# Nanobody mutants against the sulfurtransferase subunit TusB

The target is sulfurtransferase complex subunit TusB from Gammaproteobacteria: MSTLHIINQSPFGSTSLEQCLSVCLDGDSILFTQDGVLVLQNQAALAALKVDYYVLTEDAQARGLEQALSKSEAKAAGYDDFVMLVCSHKNSVTWS

The starting nanobody, numbered sequentially along its chain: QVQLVESGGGLVQPGGSLRLSCAASGFTIGDYWNYWVRQAPGKGPEWLSHMEAGSGTTKYTDSVKGRFTISRDNAKNTLYLQMNSLKPDDTAVYYCVALDTRGPLVAYWGQGTQVTVSS

Computed backbone of the complex, before any changes:
Amino acid sequence: MSTLHIINQSPFGSTSLEQCLSVCLDGDSILFTQDGVLVLQNQAALAALKVDYYVLTEDAQARGLEQALSKSEAKAAGYDDFVMLVCSHKNSVTWS
Amino acid sequence: QVQLVESGGGLVQPGGSLRLSCAASGFTIGDYWNYWVRQAPGKGPEWLSHMEAGSGTTKYTDSVKGRFTISRDNAKNTLYLQMNSLKPDDTAVYYCVALDTRGPLVAYWGQGTQVTVSS
């Protein structure tokens, strides 16, 4: 049973990612949205990720993180991809 | 008080047509990204089509392209899915989805409407 975890809080100002990782299972994915896209600036947090992760392209663009996203291991996902991403998992949970 | 209510489902013969409606309340349907999703018995949800907020630009999955048409009537605050040339494989519960992209990503789902294609 796969879960899409949606993180909308910065790893610099919230424990949401740490809490999410404590329950993440093999086959789960993480989607970073809003201030969660700041994970691209936190190398320790990125190194801890052991599941597939996505960054919402519109939120990265709004924060000037396009180049950081393109250089990362993250998969890019836009609004046009969002529902397809949700549908490819059995459940979704938002951490905020 | 955001609500989406689907209607228009039913039993139809192969080759037939149905028009699904999705009435929105509590928000303006054209300000959100709008989607149609279906779930067949024993299967995961399948994205069918979307319409972008504002522009109304549409996209379809290959299996429905040319047979299904998404449209929006802003005056009635209603999203539609015109389904033509229906096949037994189209049997599913059909959901409309509205995605609020102007803050935290929040997706609102309707209750679903059953479509059954059988001779």
């Amino acid at each position: 049973m796969s879960t899409l975890h949606i993180i909308n809080q910065s790893p610099f100002g919230s424990t949401s990612l740490e809490q999410c990782l404590s329950v993440c299972l093999d086959g789960d994915s993480i989607l970073f949205t809003q201030d969660g896209v700041l994970v691209l600036q936190n190398q320790a947090a990125l190194a801890a990720l052991k599941v597939d992760y996505y960054v919402l392209t519109e939120d990265a663009q709004a924060r000037g993180l396009e180049q950081a996203l393109s250089k990362s291991e993250a998969k890019a996902a836009g609004y046009d991809d969002f529902v397809m991403l949700v549908c490819s998992h059995k459940n979704s949970v938002t951490w905020s | 008080q955001v609500q989406l209510v689907e209607s228009g489902g039913g039993l139809v013969q192969p080759g037939g047509s149905l028009r699904l409606s999705c009435a929105a309340s509590g928000f303006t349907i054209g300000d959100y990204w709008n989607y149609w999703v279906r779930q067949a018995p024993g299967k995961g949800p399948e994205w069918l089509s979307h319409m972008e907020a504002g522009s109304g630009t549409t996209k379809y999955t290959d299996s429905v392209k040319g047979r299904f048409t998404i449209s929006r009537d802003n005056a009635k605050n209603t999203l539609y899915l015109q389904m033509n040339s229906l096949k037994p494989d189209d049997t599913a519960v059909y959901y409309c989805v509205a995605l609020d992209t102007r803050g935290p990503l929040v997706a609102y789902w309707g209750q679903g409407t059953q479509v059954t294609v059988s001779s």

All structures and changes in binding described here are predictions, not measurements.

## 1. T101Y+G103A+L105Y

This CDR3 mutant is a far poorer predicted binder than the starting design. Originally, Thr101 rests on TusB Tyr79, the Gly103 backbone hydrogen-bonds to TusB Gln34, and Leu105 lies against TusB Thr33, Leu56 and Phe82. The mutant has no reliable pose. All three side chains grow, so crowding is a possible cause.

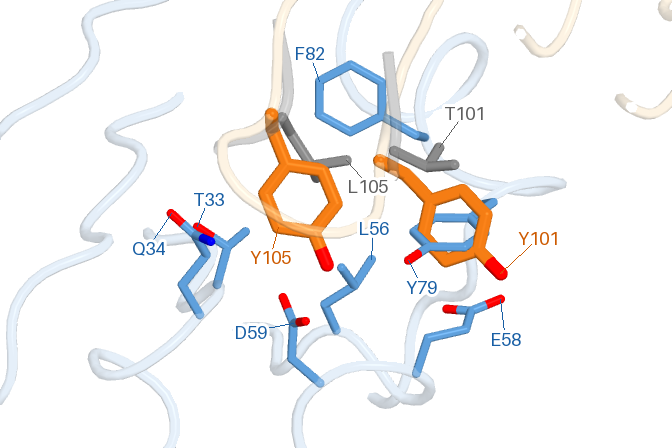
L105Y and T101Y overlaid on the earlier pose near TusB Leu56, Tyr79 and Phe82, with old side chains gray, new ones orange and target residues blue. Here and below, any dashes link polar atoms that lie close in one sampled model; the text follows the consensus of the predictions, so the two can differ.

## 2. Y35R+H50Y+L105I

The predicted effect is strongly negative. In CDR1, Tyr35 normally hydrogen-bonds to the backbone of TusB Tyr79 and touches TusB Val83, while His50 in CDR2 meets TusB Asp80. With these and Leu105 replaced, the complex cannot be modelled confidently, and no single mutation can be blamed.

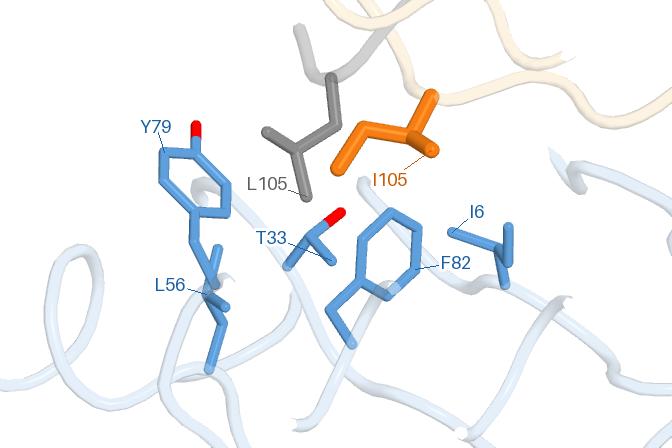
L105I near TusB Thr33, Leu56 and Phe82.

## 3. L105S

This single mutation is predicted to destabilize the complex severely, leaving no dependable pose. Serine is small and polar, and probably cannot replace leucine's nonpolar contact with TusB Thr33, Leu56 and Phe82.

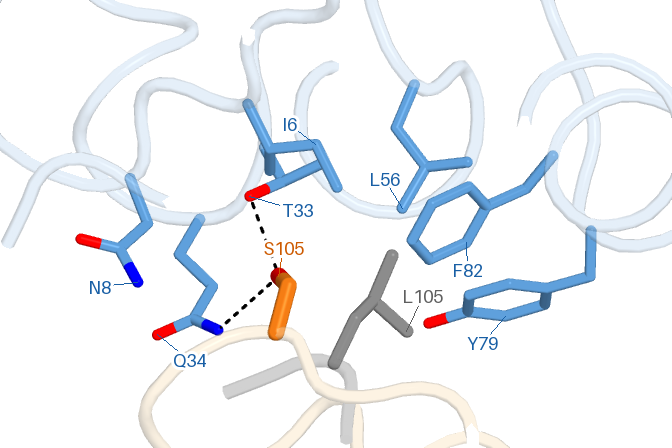
L105S near TusB Thr33, Leu56 and Phe82.

## 4. W33L+L99F+P104Q

The mutant underperforms badly in silico. It replaces Trp33 in CDR1, which covers TusB Tyr79 and Asp80, and two CDR3 residues: Leu99, against TusB Phe82, and Pro104, which only grazes the target. Its placement is too uncertain for contacts to explain the loss.

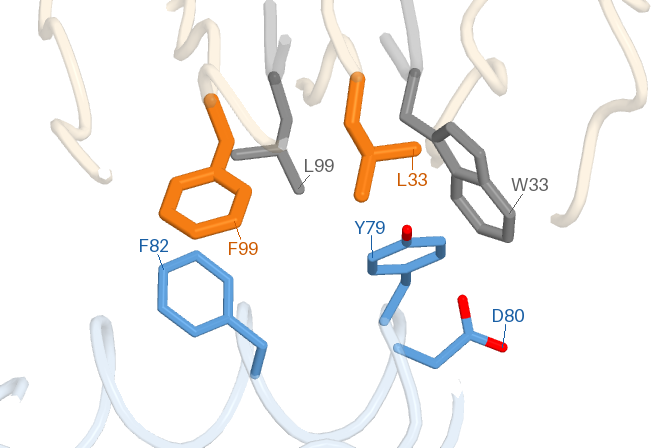
L99F and W33L beside TusB Tyr79, Asp80 and Phe82.

## 5. Y35H+L99T+G103I

This combination comes out far behind in the prediction, with no trustworthy pose. Histidine and threonine offer less nonpolar surface to TusB Val83 and Phe82, and isoleucine may restrict the loop backbone that bonds to TusB Gln34. Any of these could contribute.

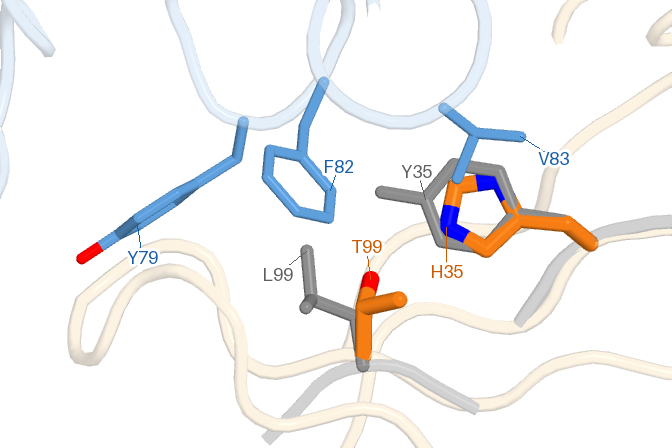
Y35H and L99T overlaid on the earlier pose at TusB Tyr79, Phe82 and Val83.

## 6. W33I

The mutant outperforms the starting design in silico. Ile33 keeps the contact with TusB Tyr79 but leaves TusB Asp80. Tyr35 switches its hydrogen bond from the target's Tyr79 backbone to Asp80, and framework Pro45 reaches TusB Met84. Removing the large ring plausibly gives the acidic side chain better access to polar partners. This mutant becomes the working design.

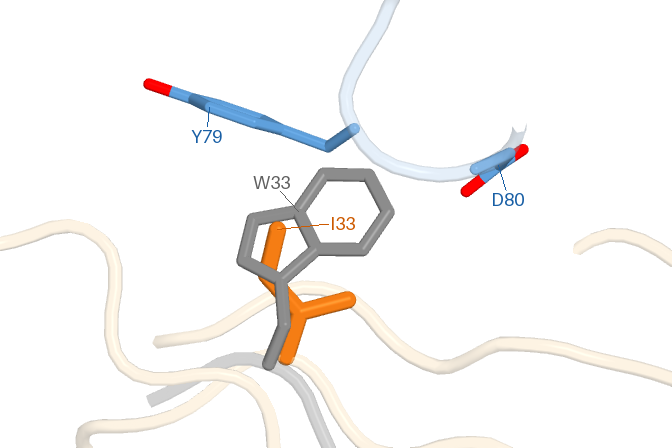
W33I beside TusB Tyr79 and Asp80.

## 7. G103S+P104G+L105A

Here the predicted effect is negative. The Gly104 backbone gains a hydrogen bond to TusB Thr94, and Ala105 touches TusB Ile6 and Phe82, but leucine's contacts with TusB Leu56 and Tyr79 vanish. The nanobody shifts, and both Tyr35 and His50 lose their hydrogen bonds to TusB Asp80. These losses appear to outweigh the gains.

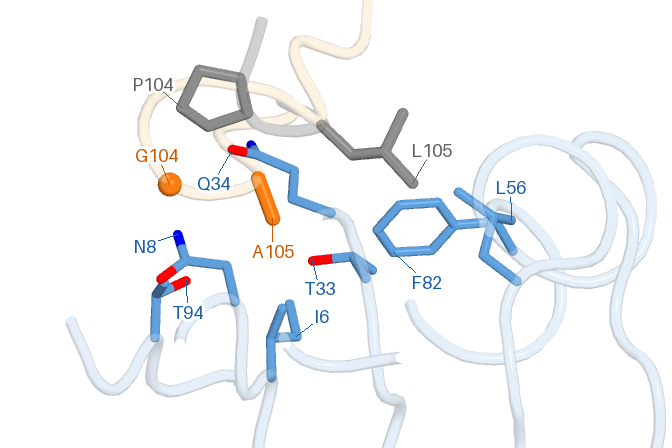
L105A and P104G near TusB Ile6, Phe82 and Thr94.

## 8. Y35W+V106T+A107L

These mutations are predicted to stabilize the complex. Trp35 retains the hydrogen bond to TusB Asp80 and the contact with Val83 while extending onto the target's Tyr79. In CDR3, Ala107 hardly reached TusB Phe82, whereas Leu107 covers Phe82, Val83 and Val86. Position 106 has no persistent contact either way.

Fuller coverage of this hydrophobic helix face is the likely benefit, although the mutations cannot be credited separately. All three join W33I in the working design.

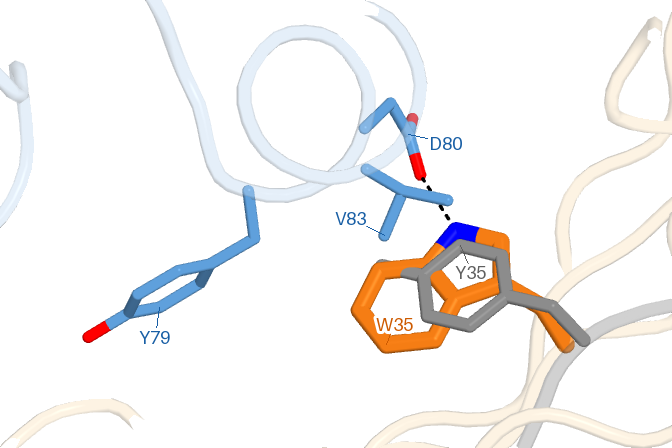
Y35W against TusB Tyr79, Asp80 and Val83.

## 9. I33W

Restoring tryptophan gives a poorer predicted binder than the working design. The ring again lies on TusB Asp80 as well as Tyr79, and added Leu105 contacts with TusB Leu56 and Tyr79 do not compensate. As in mutant 6, the comparison suggests that this ring is unwelcome against the aspartate.

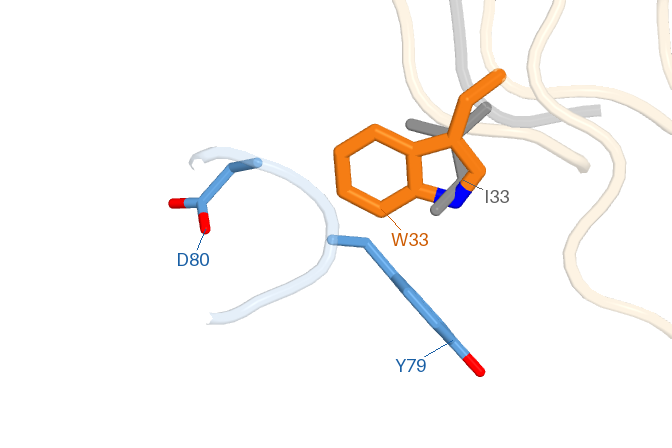
I33W beside TusB Tyr79 and Asp80.

## 10. L99F

The mutant underperforms by a wide margin in silico and has no credible pose. In the working design, Leu99 fits against TusB Tyr79 and Phe82. Phenylalanine is also hydrophobic, so its larger, rigid shape is the probable obstacle, which may help explain mutant 4.

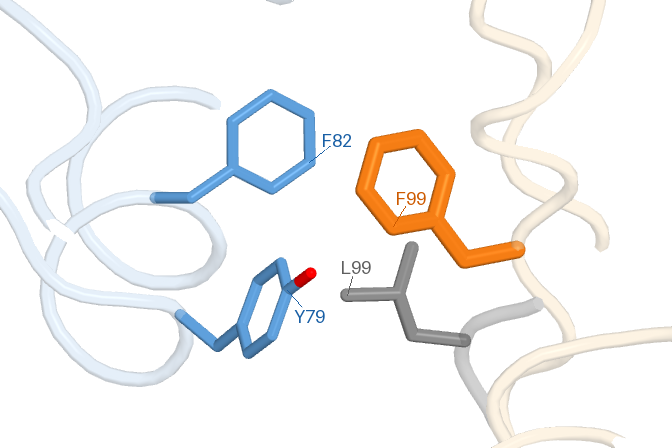
L99F beside TusB Tyr79 and Phe82.

## 11. K59E+L99K+L105N

A large destabilization is predicted, and the binding geometry is unresolved. Two leucines that contact TusB Phe82 become charged or polar, presumably a poor match for an aromatic surface. In CDR2, the charge reverses at Lys59, which skims TusB Asp80, possibly adding repulsion.

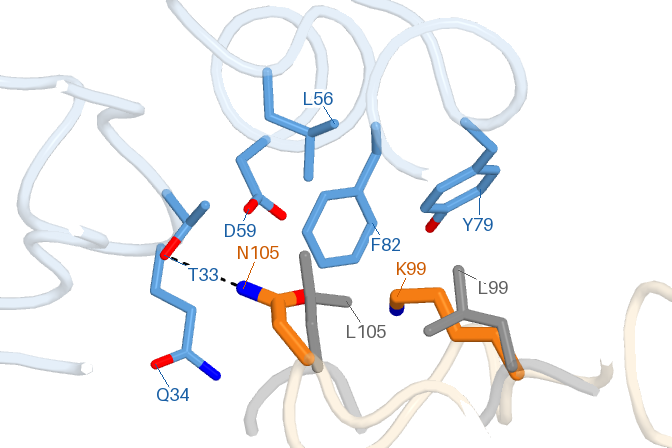
L105N and L99K near TusB Thr33, Tyr79 and Phe82.

## 12. T101V+G103S+L105F

The prediction puts this mutant far behind the working design. Phe105 keeps leucine's contacts with TusB Thr33 and Phe82 and adds Gln34, Leu56 and Tyr79. Position 103 loses its backbone hydrogen bond to TusB Gln34, but Val101 and Arg102 form their own. The contacts do not explain the result: touching more of the target need not mean fitting it better.

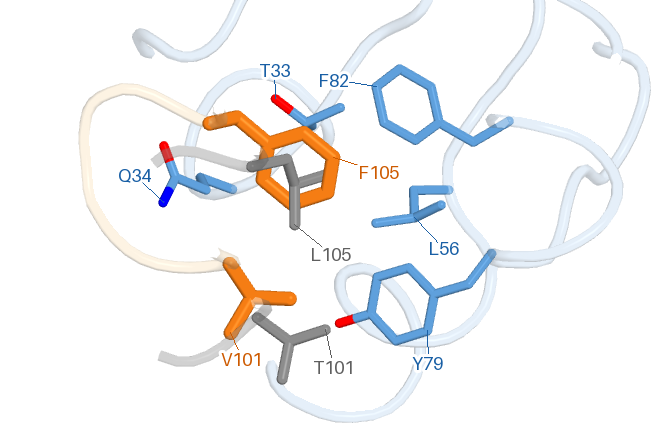
L105F and T101V among TusB Thr33, Gln34, Leu56, Tyr79 and Phe82.

## 13. L107K

Lysine here makes a much poorer predicted binder, with no convincing pose. Leu107 sits on TusB Phe82, Val83 and Val86, whose side chains cannot compensate a buried charge. This single mutation supports the inference that the patch needs a nonpolar partner.

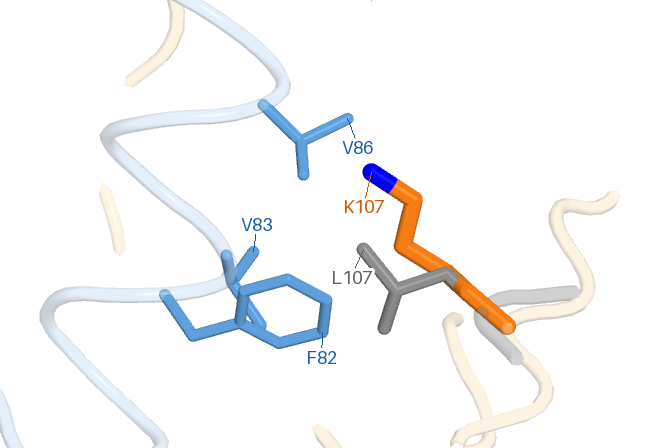
L107K overlaid on the earlier pose at TusB Phe82, Val83 and Val86.

## 14. I33W+G54Y+T57S+G103L

This mutant comes out ahead in the prediction. Leu103 gives up glycine's backbone hydrogen bond to TusB Gln34 but lays its side chain against TusB Asn8 and Gln34. The Arg102 backbone takes over the bond, and Leu105 also reaches that glutamine. Tyr54 and Ser57 in CDR2 make no lasting target contact.

Unlike in mutant 9, Trp33 touches TusB Tyr79 without lying on Asp80, which may be why it is tolerated. The closer CDR3 fit is a plausible but unisolated source of the gain. All four mutations enter the working design.

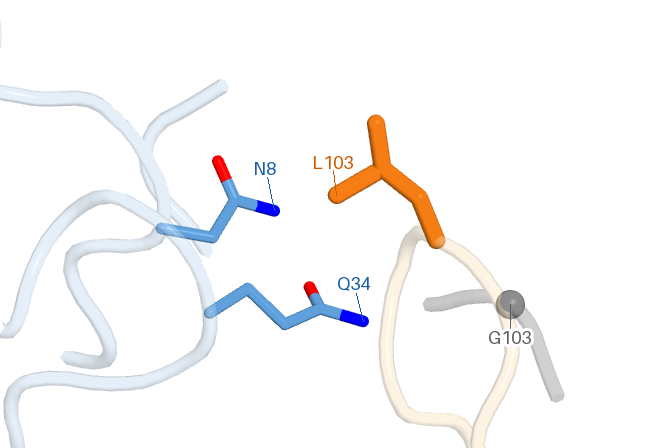
G103L against TusB Asn8 and Gln34.

## 15. W35Y+S57T+L103G

These reversions underperform the working design in silico. Tyr35 bonds to the backbone of TusB Tyr79 instead of to Asp80. His50 also loses its hydrogen bond to that aspartate, and Trp33 settles against it again. Gly103 offers almost no contact, and Arg102 releases TusB Gln34. Both regions probably contribute to the loss.

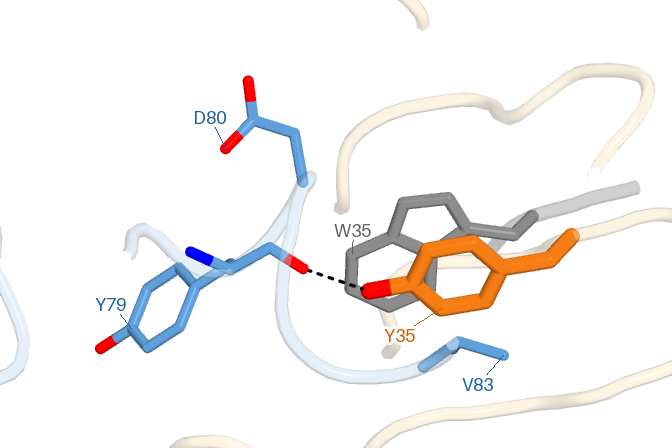
W35Y beside TusB Tyr79, Asp80 and Val83.

## 16. T101R+P104T+L105Y+L107V

The predicted effect is large and negative. Arg101 gains a salt bridge to TusB Glu58, Tyr105 a hydrogen bond to TusB Asp59, and Lys59 a salt bridge to TusB Asp80. However, the shorter Val107 no longer reaches TusB Val83, Leu103 leaves TusB Asn8 and Gln34, and Arg102 loses its backbone bond. New polar pairs must pay for displacing water, and here they seem unable to offset the lost fit.

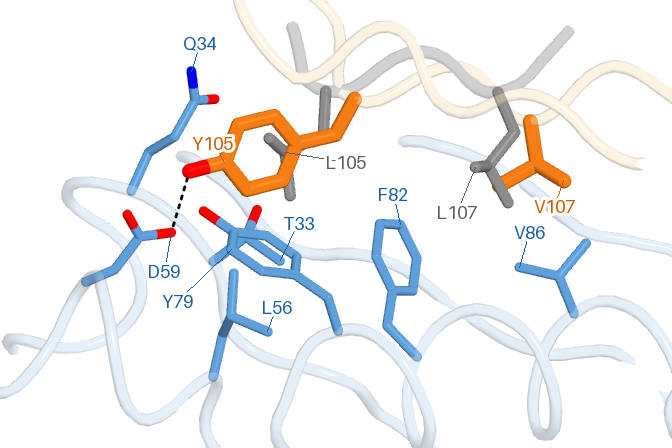
L105Y and L107V near TusB Asp59, Phe82, Val83 and Val86.

Mutant 14 is therefore the best design overall, and a far better predicted binder than the starting nanobody. It carries Y35W+G54Y+T57S+G103L+V106T+A107L, with position 33 back to tryptophan.

Its sequence is: QVQLVESGGGLVQPGGSLRLSCAASGFTIGDYWNWWVRQAPGKGPEWLSHMEAYSGSTKYTDSVKGRFTISRDNAKNTLYLQMNSLKPDDTAVYYCVALDTRLPLTLYWGQGTQVTVSS

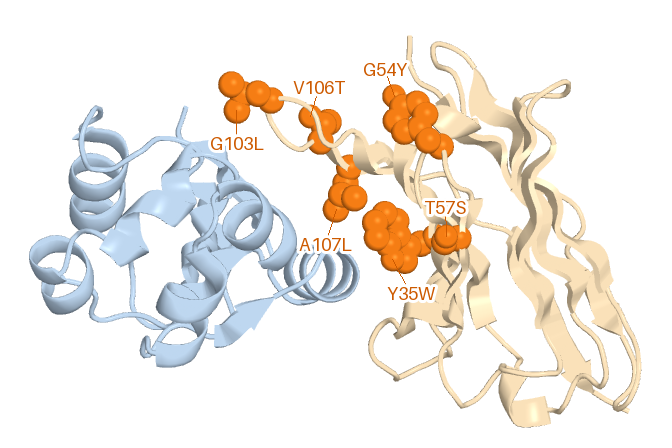
The final complex, with TusB pale blue, the nanobody pale orange and side chains that differ from the start as orange spheres.

The predictions favor nonpolar coverage of the TusB helix running from Tyr79 to Cys87. Nanobody Leu99, Leu105 and Leu107 surround the target's Phe82, while framework Val37, Pro45, Trp47 and Trp109 cover its Val83, Met84 and Cys87. Trp35 combines broad contact with a hydrogen bond to TusB Asp80, and His50 supplies another. Position 33 suits isoleucine, or tryptophan when its ring stays off that aspartate. At TusB Asn8 and Gln34, the favored arrangement is Leu103 with a backbone hydrogen bond from neighboring Arg102.

The predictions disfavor charge at nanobody position 107, phenylalanine at 99 and serine at 105. Every mutant that replaces Leu99 or Leu105 falls behind, though most carry other mutations too. Extra contacts and salt bridges are not favored when they come at the expense of the leucines' fit.